# Mutating a minibinder against 5-hydroxyisourate hydrolase

The target is 5-hydroxyisourate hydrolase from Basidiomycota: MPPARPPQSPITCHVLDSTSGKPAPDMRIRLDRLNTTGFVLQSQGVTDNDGRCSTLLPPGTVLEVGIFKITFFTSEYFTKRGILSFYPFVEIPFEVKSAEEHYHIPCLLSPYSYTTYRGS

The starting binder is: GGGSALIAVAANPKEALDDLAKFLYLIYDDPKEFEDFAEALASQMPPDARELFQELIDEIKNGKVKSLEEARKKFEEFYAKVERRQQQ

Computed backbone of the complex, before any changes:
Amino acid sequence: MPPARPPQSPITCHVLDSTSGKPAPDMRIRLDRLNTTGFVLQSQGVTDNDGRCSTLLPPGTVLEVGIFKITFFTSEYFTKRGILSFYPFVEIPFEVKSAEEHYHIPCLLSPYSYTTYRGS
Amino acid sequence: GGGSALIAVAANPKEALDDLAKFLYLIYDDPKEFEDFAEALASQMPPDARELFQELIDEIKNGKVKSLEEARKKFEEFYAKVERRQQQ
């Protein structure tokens, strides 16, 4: 039984919320790509109950090399939950160096700090 | 540079440090994300701290840590071990 679900969006993210000790659902996010005029909107999404968004680009999309940015609307998220937080939003720029790779962008979120790293 | 760089941005650095245990525990049942995060953290450490950190990671990966509270205690022990080595 080959359960592998091979195609997924070439760019995915995952948000964890230290205040709840759980993933962060219902957070608005957007994806932008840098061109000669600046960052241009590619798509928008909302994290699911597992704090993930895997639909920013259609599964199987051939990813262009270049500079991308994911914006997590963290102040909006915390405000709805009655939690005081510092950053109005979190932007994580990253460079796609190979169109054949999957880029996973975690946002490990606390009210006054965030951590990210290149996932896979 | 490297693709495994970890970036932590903190208006409250103590919060960021205290929450590392929470994040590792929250993802330990996803082996791929756990390994990626643990490696990103380890890459930011000097070799002697990295060795101690690997012991902690192995305990979490092997299911020896059963709760967030236990994870926090293990991280406190880790920090104490690192601090003692730096005093010498």
């Amino acid at each position: 039984m080959p359960p592998a679900r091979p195609p997924q969006s070439p760019i995915t993210c995952h948000v964890l919320d230290s205040t709840s000790g759980k993933p962060a659902p219902d957070m608005r996010i957007r994806l932008d790509r840098l061109n000669t005029t600046g960052f241009v909107l590619q798509s928008q999404g909302v994290t699911d109950n597992d704090g993930r968004c895997s639909t920013l680009l259609p599964p199987g999309t051939v990813l262009e090399v270049g500079i991308f940015k994911i914006t997590f609307f963290t102040s909006e998220y915390f405000t709805k939950r009655g939690i005081l937080s510092f950053y109005p939003f979190v932007e994580i720029p990253f460079e796609v160096k190979s169109a054949e790779e999957h880029y996973h962008i975690p946002c490990l979120l606390s009210p006054y700090s965030y951590t990210t790293y290149r996932g896979s | 540079g490297g693709g495994s760089a970890l970036i932590a941005v903190a208006a409250n650095p103590k919060e960021a440090l205290d929450d590392l245990a929470k994040f590792l525990y929250l993802i330990y049942d996803d082996p791929k994300e756990f390994e990626d995060f643990a490696e990103a953290l380890a890459s930011q450490m000097p070799p002697d701290a990295r060795e101690l950190f690997q012991e902690l990671i192995d305990e979490i990966k092997n299911g020896k840590v059963k709760s967030l509270e236990e994870a926090r205690k293990k991280f406190e022990e880790f920090y104490a071990k690192v601090e003692r080595r730096q005093q010498q």

Every structure and binding outcome here is a computed prediction, and none has been measured.

## Alanine 5 to phenylalanine, glutamate 15 to threonine, phenylalanine 23 to tryptophan, phenylalanine 37 to methionine

Can you order these binder mutations without worrying about losing binding? No, predicted binding drops sharply. Thr15 loses glutamate's hydrogen bonds to the target's Tyr112 and Ser113, and Trp23 no longer reaches the target's Leu109. The binder shifts, and its strand loses a backbone bond to the target's Thr116.

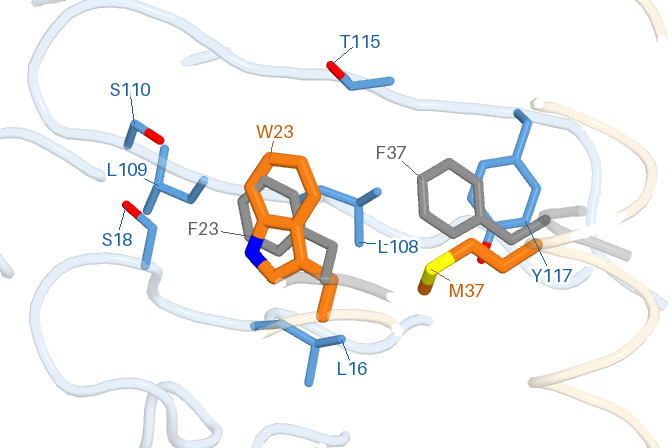
Phenylalanine 23 to tryptophan and phenylalanine 37 to methionine near target Leu16, Leu108 and Tyr117, with old side chains gray, new ones orange and target residues blue. Here and below, any dashes link polar atoms that lie close in one sampled model; the text counts only contacts that most of the models share.

## Alanine 8 to threonine

Does this mutation affect how the binder binds the target? It seems to: predicted binding improves. On the binder's strand, Ala8 simply rested against the target's Thr115, whereas threonine hydrogen-bonds to it. That bond, and perhaps threonine's preference for strands, probably explains the gain. This design becomes the current lead.

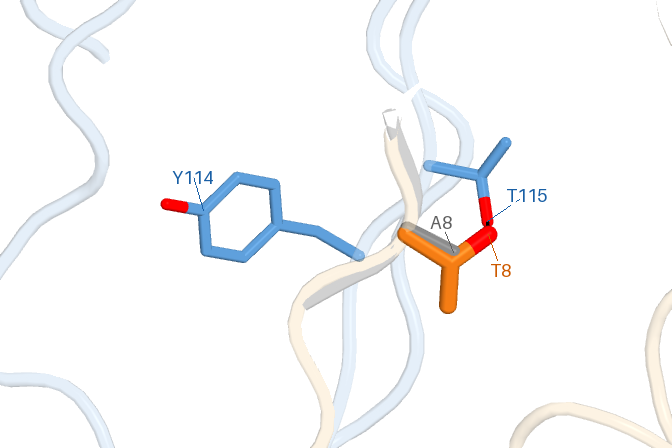
Alanine 8 to threonine beside target Tyr114 and Thr115.

## Isoleucine 7 to tyrosine, glutamate 15 to leucine, glutamate 33 to tyrosine, phenylalanine 37 to valine

Do these mutations leave affinity intact? No, predicted affinity falls steeply, and the binder cannot be placed reliably. Removing Glu33, which bonds to the target's His14, His104 and Arg52, may contribute, as may shrinking the side chain that covers the target's Leu108 and Tyr117.

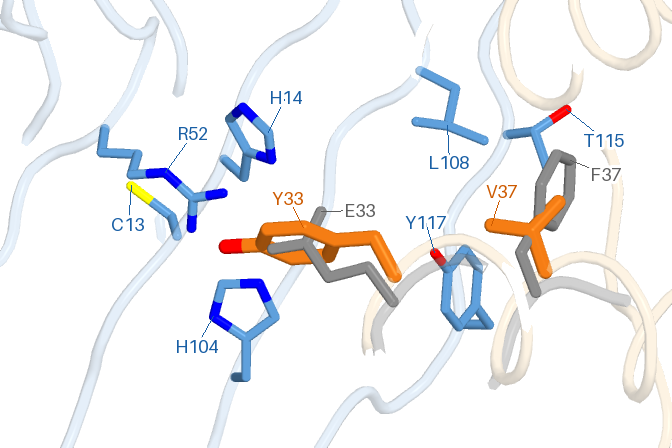
Glutamate 33 to tyrosine and phenylalanine 37 to valine, overlaid on the earlier pose near target His14, Arg52 and Tyr117.

## Alanine 5 to asparagine, asparagine 12 to tryptophan, phenylalanine 23 to methionine, lysine 32 to glutamine

Can you order this set without risking binding? No, binding is expected to drop greatly, with no dependable pose to inspect. In the current lead, Phe23 lies against the target's Leu16, Leu108 and Leu109, a greasy patch that methionine might fill less well.

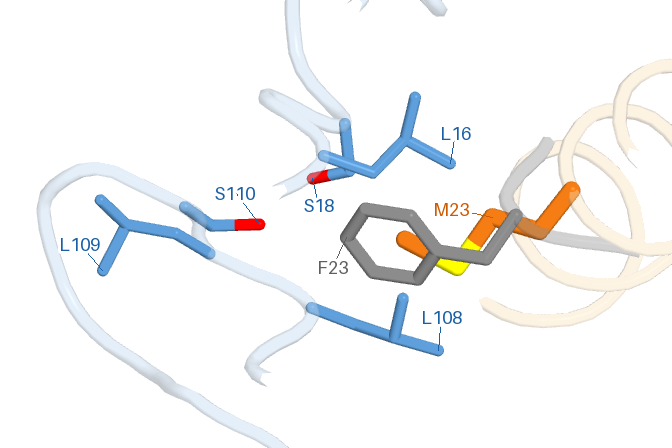
Phenylalanine 23 to methionine near target Leu16, Leu108 and Leu109.

## Leucine 6 to threonine, valine 9 to isoleucine, lysine 22 to arginine, aspartate 30 to phenylalanine

Do these mutations affect binding? They seem to: modelled binding weakens greatly. Ile9 keeps valine's contacts, but Thr6 loses touch with the target's Thr115. Phe30 gives up a salt bridge to the target's Arg52, and its new contacts with target His14, Leu16 and Pro23 apparently do not offset the losses.

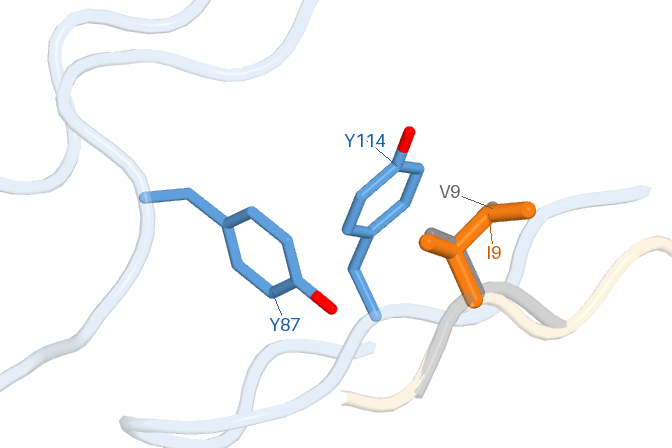
Valine 9 to isoleucine beside target Tyr87 and Tyr114.

## Isoleucine 7 to valine, valine 9 to tryptophan, phenylalanine 23 to tyrosine, glutamate 33 to tyrosine

Does affinity survive this combination? No, computed affinity plunges, and the binder's placement is uncertain. Tryptophan may crowd the target's Tyr87 and Tyr114, and Tyr33 cannot form glutamate's salt bridge, but neither can be singled out.

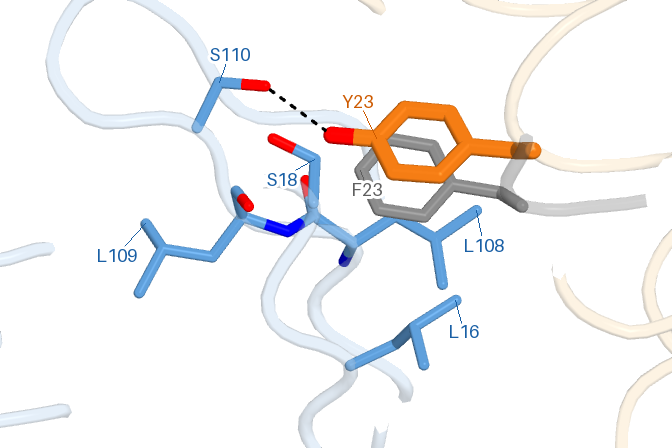
Phenylalanine 23 to tyrosine near target Leu16, Ser18 and Leu108.

## Alanine 5 to valine, isoleucine 7 to valine, valine 9 to histidine

Can you order these without losing binding? No, predicted binding drops. Val7 and His9 keep their backbone bonds to the target's Thr116 and Tyr114, while His9 swaps side-chain contact with target Tyr87 for a backbone hydrogen bond. These small differences do not clearly explain the decline.

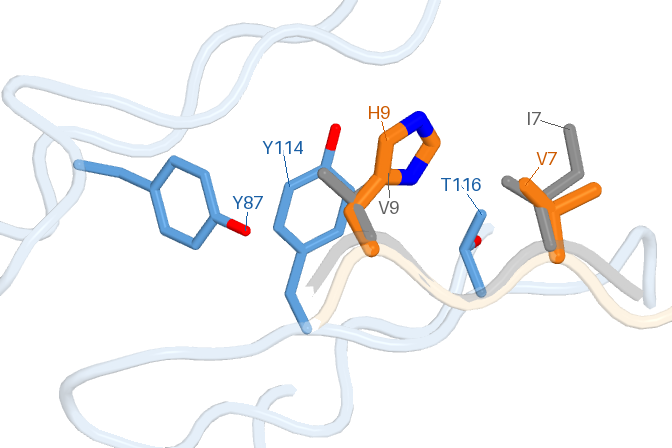
Valine 9 to histidine and isoleucine 7 to valine beside target Tyr87, Tyr114 and Thr116.

## Isoleucine 7 to tyrosine, asparagine 12 to methionine, aspartate 36 to histidine, phenylalanine 37 to lysine

Does this set change binding? Apparently so: predicted binding weakens severely, and no trustworthy pose emerges. Asp36 had hydrogen-bonded to the target's Ser120. Lysine at 37 would bring a charge against the target's Leu108 and Tyr117, probably a poor match.

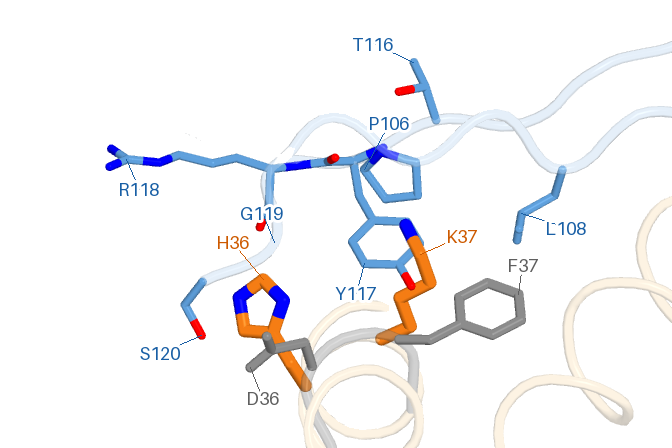
Aspartate 36 to histidine and phenylalanine 37 to lysine, overlaid on the earlier pose near target Leu108, Tyr117 and Ser120.

## Threonine 8 to isoleucine, asparagine 12 to methionine, glutamate 15 to arginine, leucine 26 to serine

Is affinity intact after these mutations? No, modelled affinity falls far, leaving the pose unresolved. Isoleucine lacks the hydroxyl for bonding to the target's Thr115, and serine offers little nonpolar surface to the target's Leu16. Either could contribute.

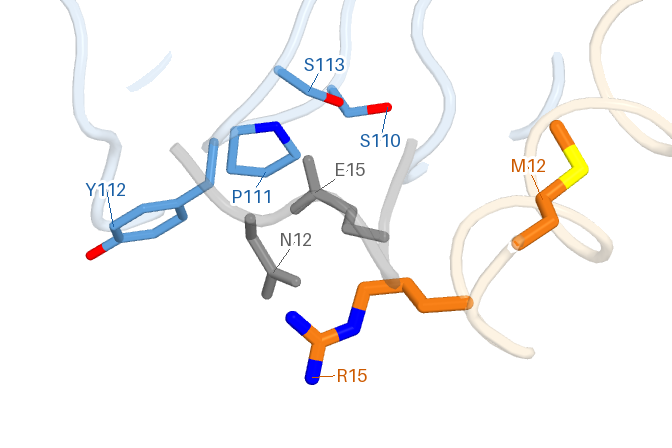
Glutamate 15 to arginine and asparagine 12 to methionine near target Ser110, Tyr112 and Ser113.

## Isoleucine 7 to arginine, phenylalanine 23 to histidine, aspartate 36 to glutamate, leucine 68 to asparagine

Can you order this variant and keep binding? No, expect a large drop. His23 hydrogen-bonds to the target's Ser18 but leaves its Leu108 and Leu109, suggesting that a polar ring suits this patch poorly. The binder shifts, and positions 7 and 8 lose their bonds to the target's strand.

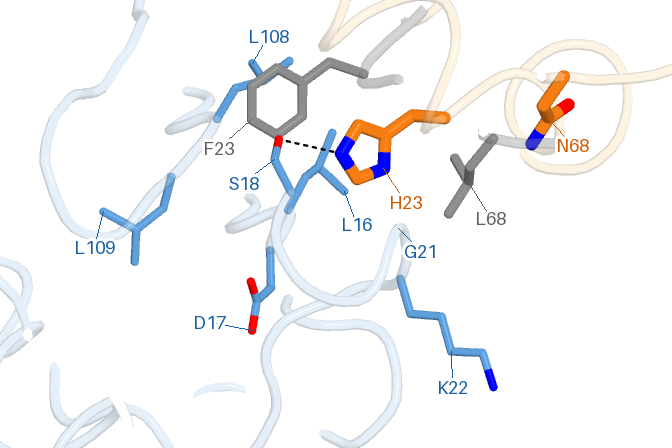
Phenylalanine 23 to histidine and leucine 68 to asparagine near target Leu16, Ser18 and Gly21.

## Isoleucine 7 to valine, leucine 26 to methionine, isoleucine 27 to methionine

Do these mutations influence binding? They seem to: predicted binding improves. Val7 preserves the backbone pairing. On the binder's first helix, both methionines keep contact with the target's Leu16, while Met26 also reaches target Lys22 and Met27 reaches target Leu108. Long, flexible side chains may cover this surface better, though no mutation is tested alone. All three enter the current lead.

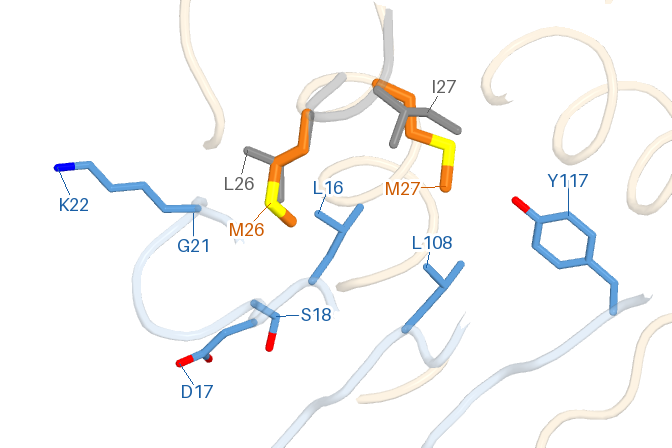
Leucine 26 and isoleucine 27 to methionine near target Leu16, Lys22 and Leu108.

## Valine 9 to histidine, alanine 11 to valine, aspartate 18 to methionine, phenylalanine 75 to methionine

Do these leave affinity where it was? No, predicted affinity actually increases. Val11 keeps alanine's contacts with the target's Phe86 and Tyr112 with a larger nonpolar side chain. Backbone bonds to target Tyr87 now come from His9 and Ala10 instead of position 11, and binder Leu20 meets target Thr115. Neither methionine makes lasting target contact.

His9 appeared in a losing trial earlier, so its value may depend on the accompanying mutations. All four join the current lead.

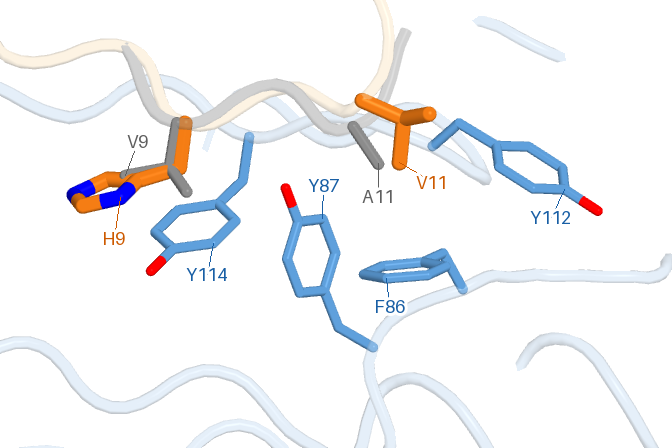
Valine 9 to histidine and alanine 11 to valine beside target Phe86, Tyr87, Tyr112 and Tyr114.

## Valine 7 to arginine, alanine 10 to proline, lysine 32 to aspartate, glutamate 33 to serine

Can you order these without a binding penalty? No, predicted binding falls sharply. Pro10, which has no backbone amide hydrogen, loses the bond to the target's Tyr87. Asp32 lets go of the target's Ser120, and short, neutral Ser33 loses the bonds to target His14 and Arg52.

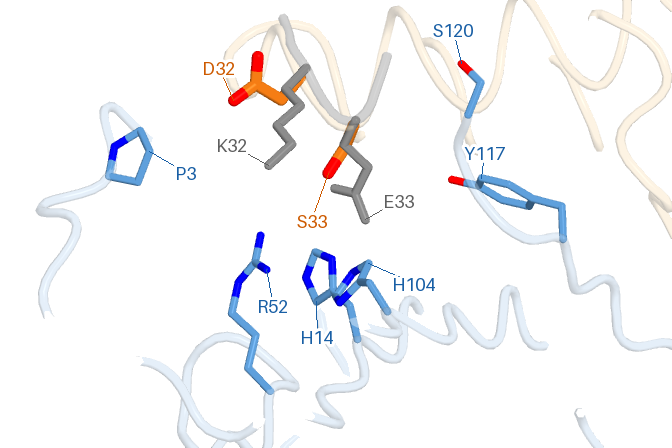
Glutamate 33 to serine and lysine 32 to aspartate near target His14, Arg52 and Ser120.

## Phenylalanine 23 to valine, methionine 26 to tyrosine, leucine 68 to serine

Does binding respond to these mutations? It seems to: computed binding weakens. Val23 falls short of the target's Leu109, Ser68 leaves its Gly21, and binder Met27 loses target Leu16 and Leu108. Thinner coverage of the leucine patch is a plausible cause.

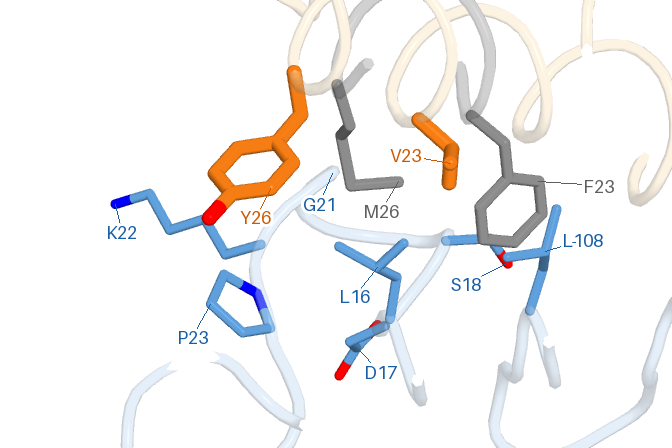
Phenylalanine 23 to valine and methionine 26 to tyrosine near target Leu16, Gly21 and Leu108.

## Alanine 10 to methionine, phenylalanine 23 to tyrosine, phenylalanine 37 to histidine

Does affinity hold through this set? No, predicted affinity drops heavily. Tyr23 hydrogen-bonds to the backbone of the target's Leu109 but loses its Leu16, and Met10 loses target Ser113. His37 keeps phenylalanine's partners, yet burying more polar rings beside the target's Leu108 may be costly.

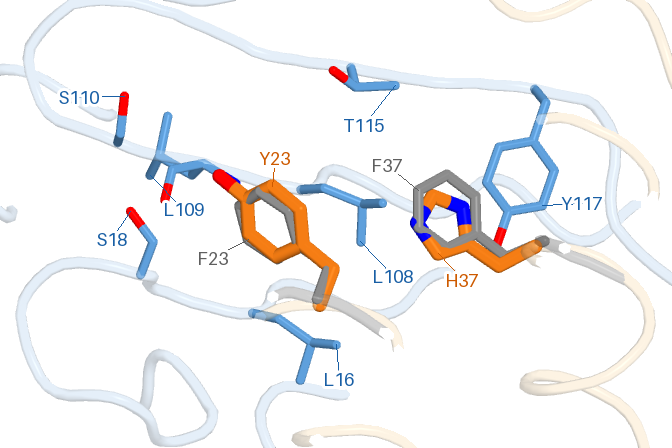
Phenylalanine 23 to tyrosine and phenylalanine 37 to histidine near target Leu108, Leu109 and Tyr117.

## Valine 7 to leucine, alanine 16 to glycine, leucine 68 to glutamate

Can you safely order these? No, binding is predicted to drop steeply. Leu7 keeps the bond to the target's Thr116, while Glu68 only grazes its Gly21. The contacts explain little of so large a loss, though glycine may destabilize the binder's first helix.

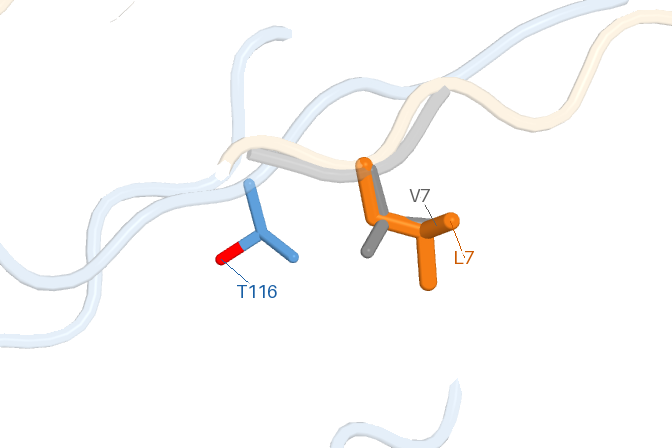
Valine 7 to leucine beside target Thr116.

## Valine 7 to alanine, glutamate 33 to lysine, phenylalanine 37 to tryptophan, leucine 68 to methionine

Do these mutations matter for binding? They seem to: modelled binding weakens. Lys33 still bonds to the target's His14 but puts a positive charge beside its Arg52, probably turning attraction into repulsion. Trp37 adds contact with target Thr115, while binder Leu6 loses it.

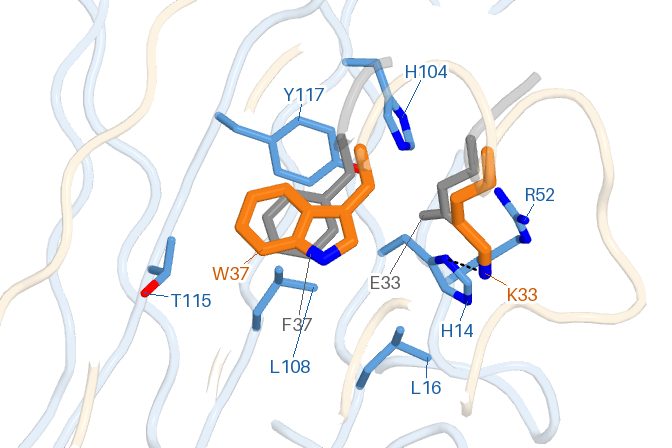
Glutamate 33 to lysine and phenylalanine 37 to tryptophan near target His14, Arg52 and Tyr117.

## Glycine 2 to asparagine

Does this mutation leave affinity intact? Yes, predicted affinity is about the same. Neither residue makes lasting target contact from the binder's N-terminal loop. The current lead keeps glycine.

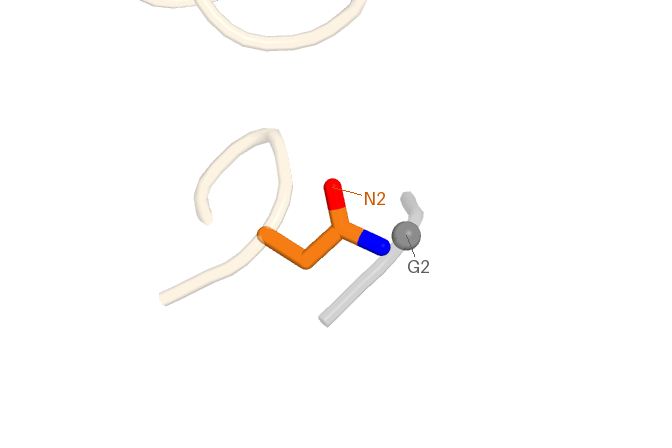
Glycine 2 to asparagine, with the old binder overlaid on the new pose and no target residue close enough to draw.

## Phenylalanine 23 to tryptophan, lysine 32 to leucine, glutamate 33 to proline

Can you order this combination without sacrificing binding? No, predicted binding drops a great deal. Trp23 keeps phenylalanine's partners, but Leu32 loses the target's Ser120, and Pro33 loses its His14 and Arg52. Proline may also distort the binder's second helix.

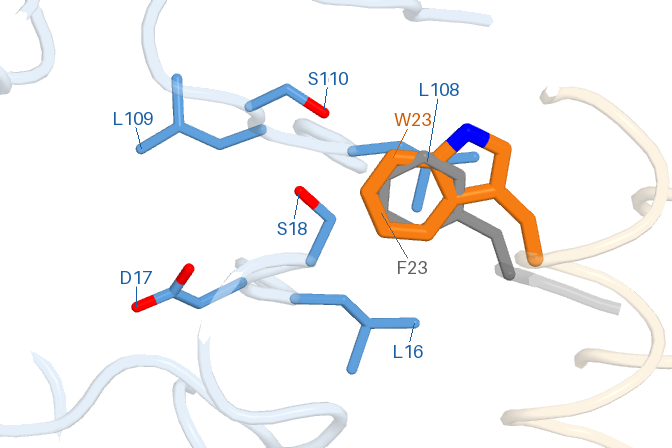
Phenylalanine 23 to tryptophan near target Leu16, Leu108 and Leu109.

## What this target wants from a binder

The best design, predicted to bind far better than the start and with a confidently modelled interface, is: GGGSALVTHAVNPKEALMDLAKFLYMMYDDPKEFEDFAEALASQMPPDARELFQELIDEIKNGKVKSLEEARKKMEEFYAKVERRQQQ

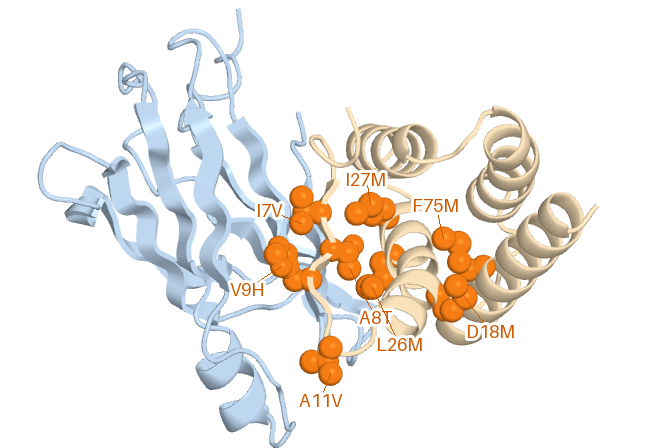
The final complex, with target pale blue, binder pale orange and side chains that differ from the start as orange spheres.

The predictions favor a binder whose residues 7 to 11 pair by backbone with the target's Tyr112 to Thr116. Threonine at binder position 8, bonding to target Thr115, is the only gain traced to a single mutation. Val7, His9 and Val11 arrive in improving groups.

Over the target's Leu16, Leu108, Leu109 and Tyr117, the predictions favor nonpolar binder side chains: phenylalanine at 23 and 37, and methionine at 26 and 27. At the edges, they favor keeping binder Asp30 and Glu33 opposite target Arg52, Lys32 and Asp36 by target Ser120, and Leu68 against target Gly21.

They disfavor polar groups on the leucine patch, positive charge near the target's Arg52, and proline or glycine within the binder's strand or helices. Every variant that replaces binder Phe23, Glu33 or Phe37 fares worse, although each carries other mutations that may share the blame.